The target is a DUF2116 family Zn-ribbon domain-containing protein from Flavobacteriia, possibly a single domain of it.

Target sequence: MEKVCLCCKEKIKGRSDKKFCGDACRNEFHNTQNSPYNSLVRNTNRRLKKNYRILAEVALVGGKGRITKSNLIHKGFFFDLFTSIYKTQKGNDYYFIYDLGYLKIAPDLFVVVQKFK

Starting nanobody, numbered sequentially along the chain: QVQLVESGGGSVQAGGSLRLSCAASGYTYIIFAFGWFRQAPGKEREGVAALIRQDGSTYYADSVKGRFTVSLDNAKNTVYLQMNSLKPEDTALYYCAAVDEVVENELSPSEYDYWGQGTQVTVSA

This is the structural model for those sequences.
């Protein structure tokens, strides 16, 4: 019977009880099994960073920081992913990714604003 | 909740100068714009100057352009109004105001939600 590495699926040689082709694969396999929450958090943080970079780009270009919904969709913006909501005194909702927020001001138009420390 | 406290008002001769201060406290990180307004007896409250925190843009009523300067010290959460070349018609109760969202008319009182108590400026001939 041929044995394969549990991680990379390459044929392995040696003792019949050997499960990995080497230390790198053994470590990767155990890390994958032991850190499901780290992977979820890491992937969520990547998507938050993408949203943040998109908003930062809008805020840096031109004075009032406006962008259409269509352009946000084209840039791959994740509308369901934010860190907080601020309801203004007039009852409008700003959705914030850390210190950058967006507010719908017309059917296809958003303003990007910065929260100050 | 945001609180605004003005100071620096007083009496001055025409041609003189005053600097008003407005110290913001509380939940100040939500403030997107500051405004200075004034109200003389029997008159409506009118916009004097405004500052947008996001980009530092400033706006002035025509009657004060070139004489008044609005500025912000973010570290102190304090907005200033430097008033030079004062005239008797500048006599009014001066208010600091703030708002927590973008505005279309920076000098309209109706755009602003947080208000200070006012500080009196009196300019004698």
């Amino acid at each position: 019977m041929e044995k394969v590495c549990l991680c990379c699926k390459e044929k392995i040689k040696g003792r019949s009880d050997k499960k990995f082709c080497g230390d790198a694969c053994r470590n990767e396999f155990h890390n994958t099994q032991n850190s499901p929450y780290n992977s979820l958090v890491r992937n969520t943080n990547r998507r938050l960073k993408k949203n943040y970079r998109i908003l930062a780009e809008v805020a840096l270009v031109g004075g009032k920081g406006r962008i259409t919904k269509s352009n946000l969709i084209h840039k791959g913006f994740f509308f369901d992913l934010f860190t907080s909501i601020y309801k203004t005194q007039k009852g409008n909702d700003y959705y914030f990714i850390y210190d950058l927020g967006y507010l719908k001001i017309a059917p296809d138009l958003f303003v990007v604003v910065q929260k100050f420390k | 909740q945001v609180q605004l406290v003005e100071s620096g008002g007083g009496s001055v001769q025409a041609g003189g100068s005053l600097r008003l201060s407005c110290a913001a406290s509380g939940y100040t990180y939500i403030i997107f714009a500051f405004g200075w307004f004034r109200q003389a007896p029997g008159k409506e409250r009118e916009g004097v100057a405004a500052l947008i925190r996001q980009d530092g843009s400033t706006y002035y009523a025509d009657s004060v352009k070139g004489r008044f300067t609005v500025s912000l010290d973010n570290a102190k959460n304090t907005v200033y109004l430097q008033m030079n070349s004062l005239k008797p018609e500048d006599t009014a109760l001066y208010y600091c105001a703030a708002v927590d969202e973008v505005v279309e008319n920076e000098l309209s009182p109706s755009e602003y939600d947080y208000w200070g108590q006012g500080t009196q400026v009196t300019v004698s001939a």

Every structure and every effect on binding described here comes from computation, not from an experiment.

## Variant 1

Q: Binder Arg53, in CDR2, rests against target Phe116, and the backbone of binder Glu111, in CDR3, hydrogen-bonds to target Lys90. Would p.Arg53Pro/p.Glu111Asp be a stronger or a weaker candidate for binding?

A: Neither; it is predicted to be about equivalent. Pro53 and Asp111 keep those contacts, which evidently need neither arginine's charge nor glutamate's length. The starting design remains the parent sequence, the best so far.

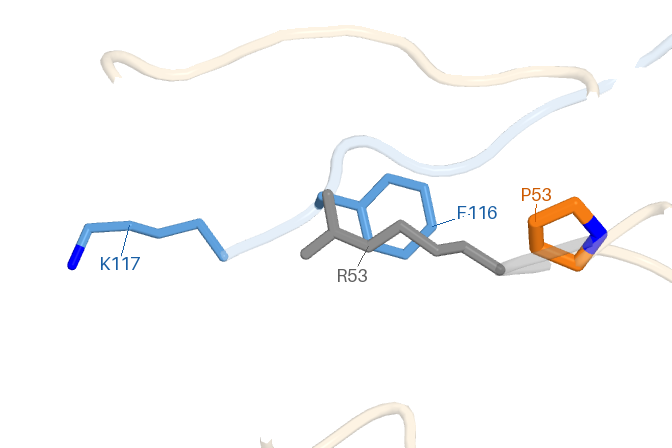
Binder swap p.Arg53Pro near target Phe116 and Lys117, with the old side chain gray, the new one orange and target residues blue. Here and below, any dashes link polar atoms that lie close in one sampled model; some don't hold up in repeat predictions, and the text doesn't count them.

## Variant 2

Q: Binder Glu101, in CDR3, hydrogen-bonds to target Thr88 and Asn92 and lies against Lys90 and Tyr94, while binder Arg53 touches target Phe116. Does p.Arg53Phe/p.Glu101Trp hold on more tightly?

A: Seemingly not; its predicted grip loosens greatly, and it is discarded. No reliable binding pose emerges. A bulky indole may be a poor substitute for a carboxylate among polar partners, though Phe53 could also be responsible.

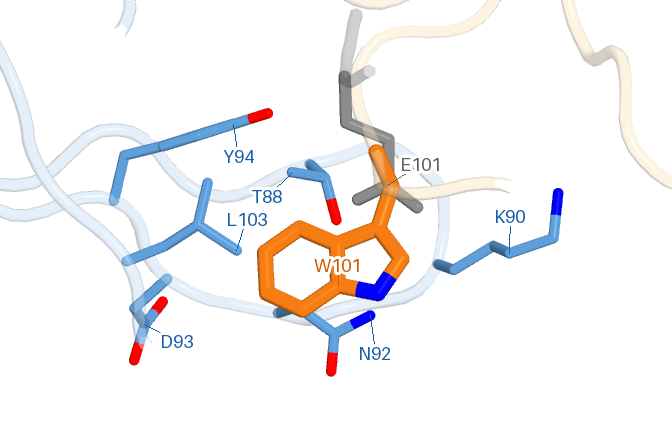
Binder swap p.Glu101Trp near target Thr88, Lys90, Asn92 and Tyr94.

## Variant 3

Q: Binder Thr28, in CDR1, has no steady target contact, and binder Glu101 bonds to target Thr88 and Asn92. Does p.Thr28Glu/p.Glu101Asp bind less or more avidly than the parent sequence?

A: More avidly, by prediction, and it becomes the parent sequence. The pose shifts. Glu28 forms a salt bridge with target Lys115 and a backbone-to-backbone hydrogen bond with Phe116. Asp101 keeps both hydrogen bonds on a shorter side chain, and binder Ile30 gains target Tyr94, Phe96 and Val113. The charge pairing and added nonpolar packing may both help, but the swaps cannot be credited separately.

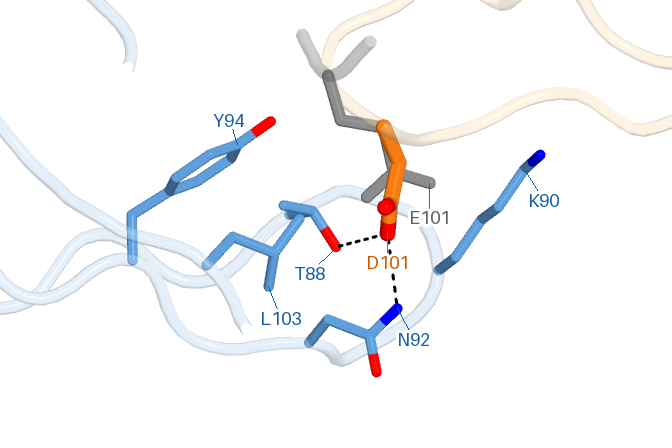
Binder swap p.Glu101Asp near target Thr88, Lys90, Asn92 and Tyr94.

## Variant 4

Q: In CDR3, binder Asp100 hydrogen-bonds to target Tyr86 and the Gln89 backbone, touches Thr88, and bonds through its own backbone to Tyr94. Binder Asp113 touches target Gln89. Should I prioritize making p.Asp100Ile/p.Asp113Ser?

A: No; predicted binding falls sharply, so the parent sequence stays. The model finds no dependable pose. Isoleucine's side chain cannot accept hydrogen bonds, a plausible cause, although the pair also removes two negative charges.

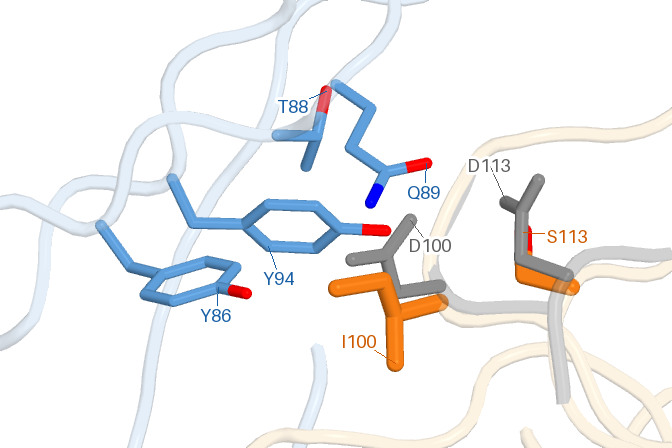
Binder swaps p.Asp100Ile/p.Asp113Ser near target Tyr86, Thr88, Gln89 and Tyr94.

## Variant 5

Q: Binder Gln54, in CDR2, lies on target Val111 and Val113, and binder Asp101 bonds to target Thr88 and Asn92. Would p.Gln54Arg/p.Asp101Glu be a stronger or a weaker candidate?

A: Weaker, the prediction suggests, and it is not kept. Glu101 retains both bonds, but Arg54 leaves the valines to hydrogen-bond with the backbone of target Val58, Ala59 and Val61. Binder Glu28 loses its salt bridge and backbone bond, and binder Ile30 loses target Val113. The new bonds apparently do not repay these losses.

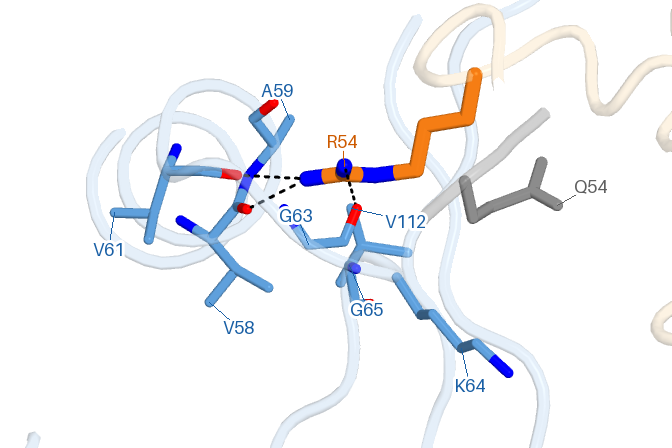
Binder swap p.Gln54Arg near target Val58, Ala59, Val61, Lys64 and Gly65.

## Variant 6

Q: Binder Ile30, in CDR1, nestles against target Tyr86, Tyr94, Phe96, Val113 and Lys115. Binder Val102, in CDR3, touches target Ile105 and makes a backbone bond to Lys90. Does p.Ile30Glu/p.Val102Ile hold on more tightly?

A: Seemingly not; its modelled grip loosens, and the parent sequence stands. Ile102 adds a contact with target Leu103, but Glu30 abandons the aromatic patch for target Gln114 and Phe116, and binder Glu28 loses its salt bridge. Burying a carboxylate among nonpolar groups is costly, which may explain the move.

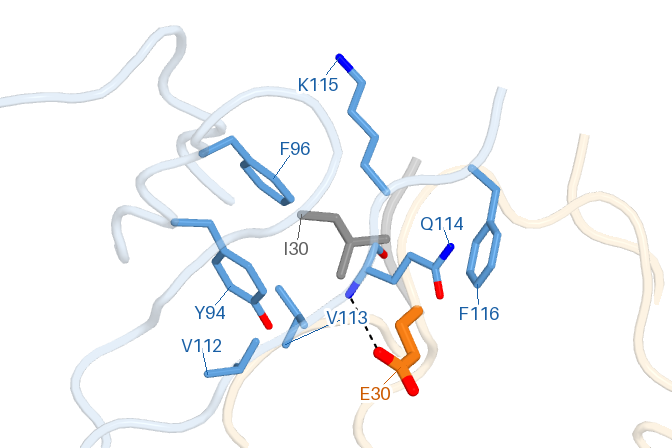
Binder swap p.Ile30Glu near target Tyr94, Phe96, Val113, Gln114 and Phe116.

## Variant 7

Q: Binder Tyr29, in CDR1, leans on target Phe116 and shares a backbone hydrogen bond with it. Binder Asn105, in CDR3, has no lasting target contact. Does p.Tyr29Phe/p.Asn105Arg bind less or more avidly?

A: About equally avidly, as computed, so the parent sequence is unchanged. Phe29 preserves both interactions, suggesting the hydroxyl is dispensable, and Arg105 finds no steady partner.

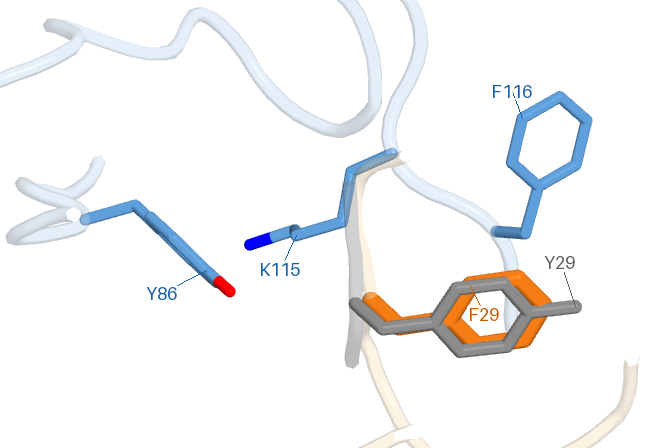
Binder swap p.Tyr29Phe near target Tyr86, Lys115 and Phe116.

## Variant 8

Q: Binder Tyr29 and Arg53 both rest on target Phe116, with Tyr29 also making a backbone bond to it. Should I prioritize p.Tyr29Asp/p.Arg53Leu?

A: No, pass it over; binding is expected to fall. Leu53 still reaches target Phe116, but Asp29 only grazes it, and binder Glu28 loses its salt bridge and backbone bond. A small, charged side chain probably supports this stretch of CDR1 less well than a ring does.

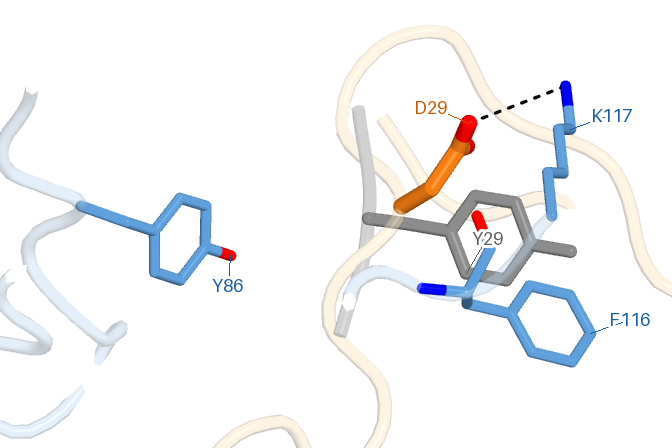
Binder swap p.Tyr29Asp near target Tyr86, Phe116 and Lys117.

## Variant 9

Q: Binder Phe32, in CDR1, sits against target Val111, and binder Arg53 against target Phe116. Would p.Phe32Tyr/p.Arg53Lys be a stronger or a weaker candidate?

A: Neither; it looks about equivalent in the model and is not adopted. Both contacts survive, and Tyr32 adds a hydrogen bond to target Arg66. That bond may do little more than replace bonds to water.

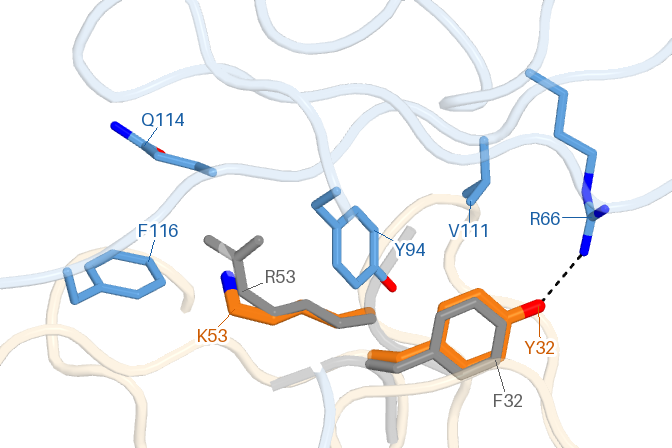
Binder swaps p.Phe32Tyr/p.Arg53Lys near target Arg66, Val111 and Phe116.

## Variant 10

Q: Binder Ile30 occupies the patch around target Tyr86, Tyr94, Phe96 and Val113, while binder Val102 touches target Ile105 and bonds through its backbone to Lys90. Does p.Ile30Arg/p.Val102Asp hold on more tightly?

A: Seemingly not; the predicted grip is far looser, and the variant is dropped. No trustworthy pose is found. Both swaps put charge where a nonpolar side chain met nonpolar partners, so either could be at fault.

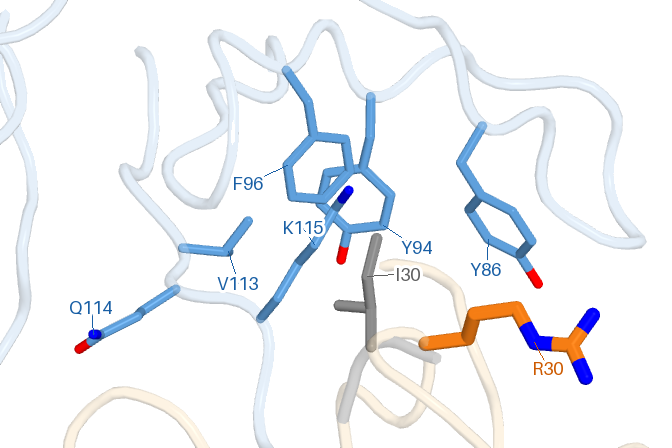
Binder swap p.Ile30Arg near target Tyr86, Tyr94, Phe96, Val113 and Lys115.

## Variant 11

Q: Binder Asp55, in CDR2, touches target Lys64 and forms a salt bridge with Arg66. Binder Tyr29 rests on target Phe116 and bonds to its backbone. Does p.Tyr29Phe/p.Asp55Leu bind less or more avidly?

A: More avidly, the model indicates, making it the new parent sequence. Phe29 keeps the tyrosine's contacts. Leu55 lies against target Arg66, Ile105 and Val111, and binder Phe32 gains target Leu103 and Ile105. The salt bridges from binder positions 28 and 55 both disappear, so a larger hydrophobic cluster may outweigh them. Phe29 appeared earlier in a neutral pair, which hints at Leu55, but neither swap is tested alone.

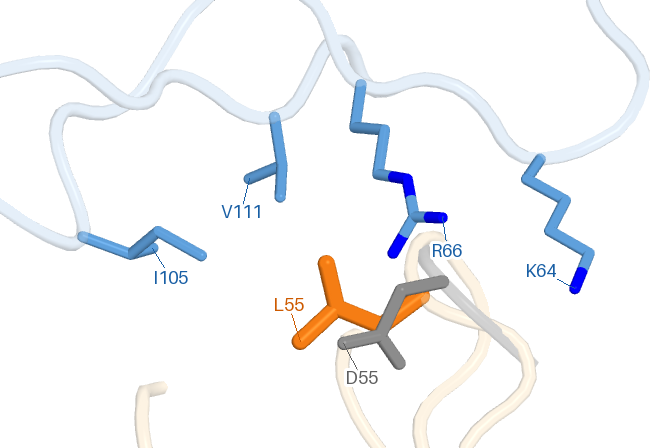
Binder swap p.Asp55Leu near target Lys64, Arg66, Ile105 and Val111, with the old binder overlaid on the new pose.

## Variant 12

Q: Binder Asp101 hydrogen-bonds to target Thr88 and Asn92, and binder Asp113 just brushes target Gln89. Should I prioritize p.Asp101Glu/p.Asp113Glu?

A: No; computed binding falls, and the parent sequence stays. Glu101 keeps target Thr88 but trades the Asn92 bond for one to the Lys90 backbone, while Glu113 makes no steady contact. Both variants that lengthen Asp101 fare worse, suggesting the shorter acid fits better, though each carries a second swap.

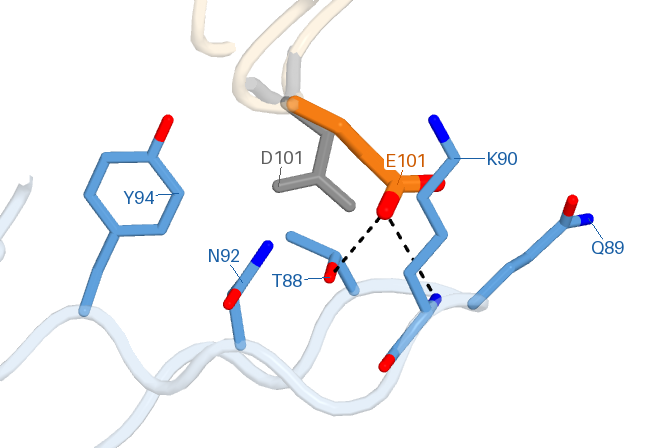
Binder swap p.Asp101Glu near target Thr88, Lys90 and Asn92.

## Variant 13

Q: Binder Phe32 covers target Leu103, Ile105 and Val111. Binder Asp100 hydrogen-bonds to target Tyr86 and, through its backbone, to Tyr94. Would p.Phe32Ile/p.Asp100Asn be a stronger or a weaker candidate?

A: Weaker, by prediction, so it is set aside. Ile32 touches only target Tyr94, and Asn100 keeps only its backbone bond. Binder Ile30 also loses target Tyr86. Isoleucine may lack the ring's reach, and a neutral amide is generally a weaker acceptor than a carboxylate; either could matter.

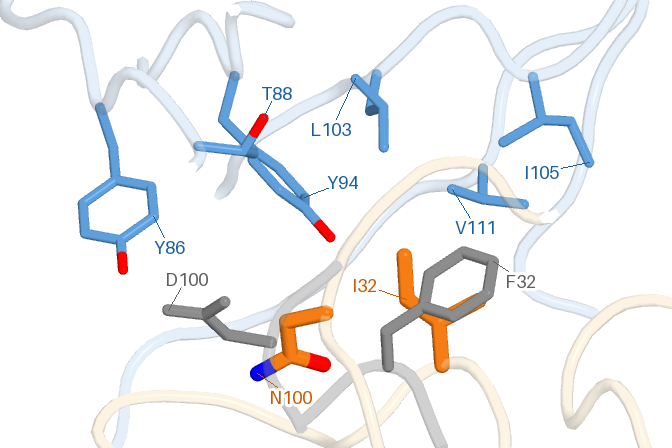
Binder swaps p.Phe32Ile/p.Asp100Asn near target Tyr86, Tyr94, Leu103, Ile105 and Val111.

## Variant 14

Q: Binder Phe29 lies on target Phe116 and bonds to its backbone, while binder Leu55 meets target Arg66, Ile105 and Val111. Does p.Phe29His/p.Leu55Tyr hold on more tightly?

A: Seemingly not; its grip is predicted to loosen, and the parent sequence remains. His29 keeps its contacts, but the pose shifts. Tyr55 leaves the hydrophobic cluster and hydrogen-bonds to the backbone of target Lys64 and Val112, while binder Glu28 loses its contacts. Tyrosine may be too large or polar for leucine's place.

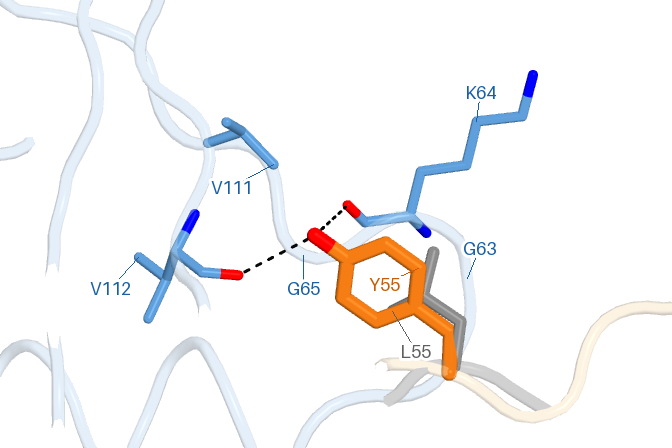
Binder swap p.Leu55Tyr near target Lys64, Gly65, Val111 and Val112, with the old binder overlaid on the new pose.

## Variant 15

Q: In CDR1, binder Gly26 skims target Lys117, and binder Phe29 contacts target Phe116 by packing and a backbone bond. Does p.Gly26Glu/p.Phe29Met bind less or more avidly?

A: Less avidly, as modelled, and it is not carried forward. Glu26 hardly reaches target Phe116, and Met29 keeps both interactions. Binder Ile30 loses target Val113, and binder Phe32 loses target Leu103 and Ile105. Removing either glycine's flexibility or the ring may reshape the loop.

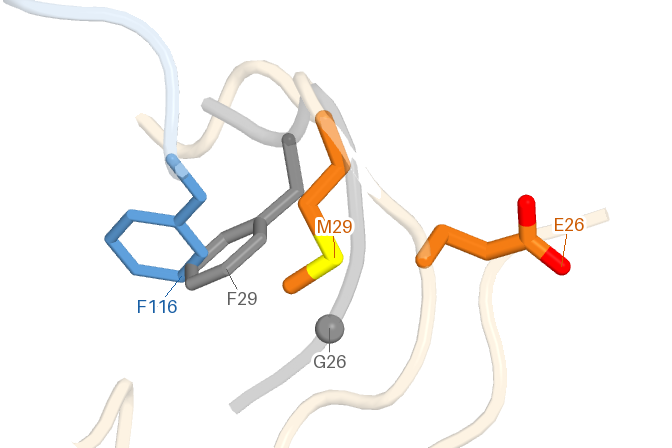
Binder swaps p.Gly26Glu/p.Phe29Met near target Phe116.

## Variant 16

Q: Binder Ile31, in CDR1, has no consistent target contact, and binder Val102 now makes only its backbone bond to target Lys90. Should I prioritize p.Ile31Phe/p.Val102Ile?

A: Yes; predicted binding rises, and this becomes the parent sequence. Phe31 meets target Phe116, which binder Phe29 and Arg53 no longer pack against. Ile102 keeps the backbone bond and reaches target Asn92, Leu103 and Ile105. Both larger side chains plausibly fill spare space. Ile102 also appeared in a weaker variant, where its partner Glu30 may have masked any benefit.

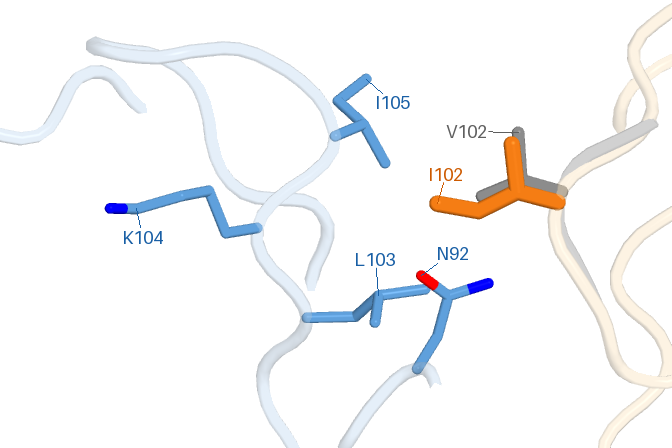
Binder swap p.Val102Ile near target Asn92, Leu103 and Ile105.

## Variant 17

Q: Binder Gln54 lies on target Val111 and Val113, and binder Ser108, in CDR3, has no steady target contact. Would p.Gln54Phe/p.Ser108Asp be a stronger or a weaker candidate?

A: Far weaker, the prediction says, so the parent sequence stands. Phe54 keeps target Val113 and trades Val111 for Gln114, while Asp108 finds no steady partner. These modest contact changes do not explain so large a drop.

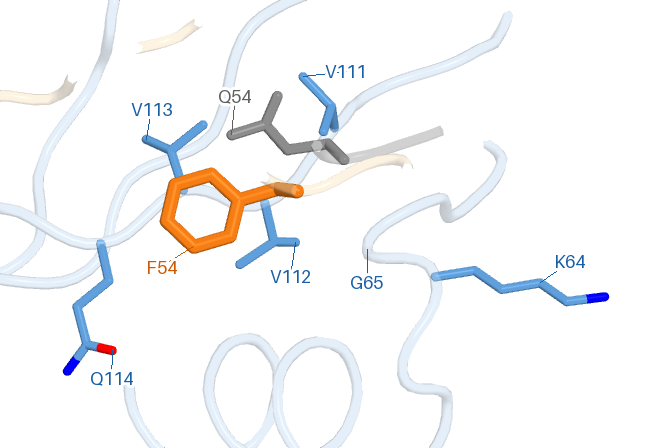
Binder swap p.Gln54Phe near target Val111, Val113 and Gln114.

## What the target wants

The best design is variant 16, carrying p.Thr28Glu/p.Tyr29Phe/p.Ile31Phe/p.Asp55Leu/p.Glu101Asp/p.Val102Ile. It is predicted to bind far better than the starting nanobody, with a confidently modelled interface.

Final sequence: QVQLVESGGGSVQAGGSLRLSCAASGYEFIFFAFGWFRQAPGKEREGVAALIRQLGSTYYADSVKGRFTVSLDNAKNTVYLQMNSLKPEDTALYYCAAVDDIVENELSPSEYDYWGQGTQVTVSA

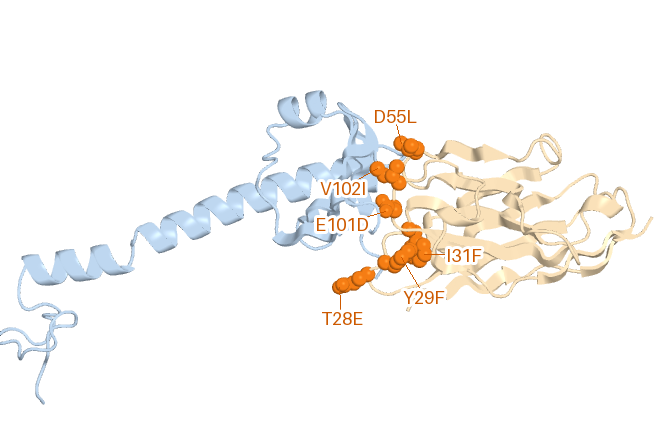
The final complex, with the target pale blue, the binder pale orange and side chains that differ from the start as orange spheres.

The predictions favor nonpolar side chains over the target's strands. Binder Ile30 covers target Tyr86, Tyr94, Phe96 and Val113. Binder Phe32, Leu55 and Ile102 share the patch formed by target Leu103, Ile105 and Val111, with binder Gln54 alongside on the valines.

At the polar edge, they favor short acids: binder Asp100 for target Tyr86, and binder Asp101 for target Thr88 and Asn92. Binder Glu111 adds a salt bridge to target Lys90. At the target's tail, binder Glu28 and Phe29 make backbone bonds with Phe116, and binder Phe31 supplies a ring against it.

Since swaps came in pairs, the cautions are inferences. The predictions disfavor charge at binder positions 30 and 102, replacing Asp100, enlarging Asp101, losing the benzene ring at 29 or 32, and bulkier residues at 54 or 55. Extra hydrogen bonds do not appear to make up for lost hydrophobic packing.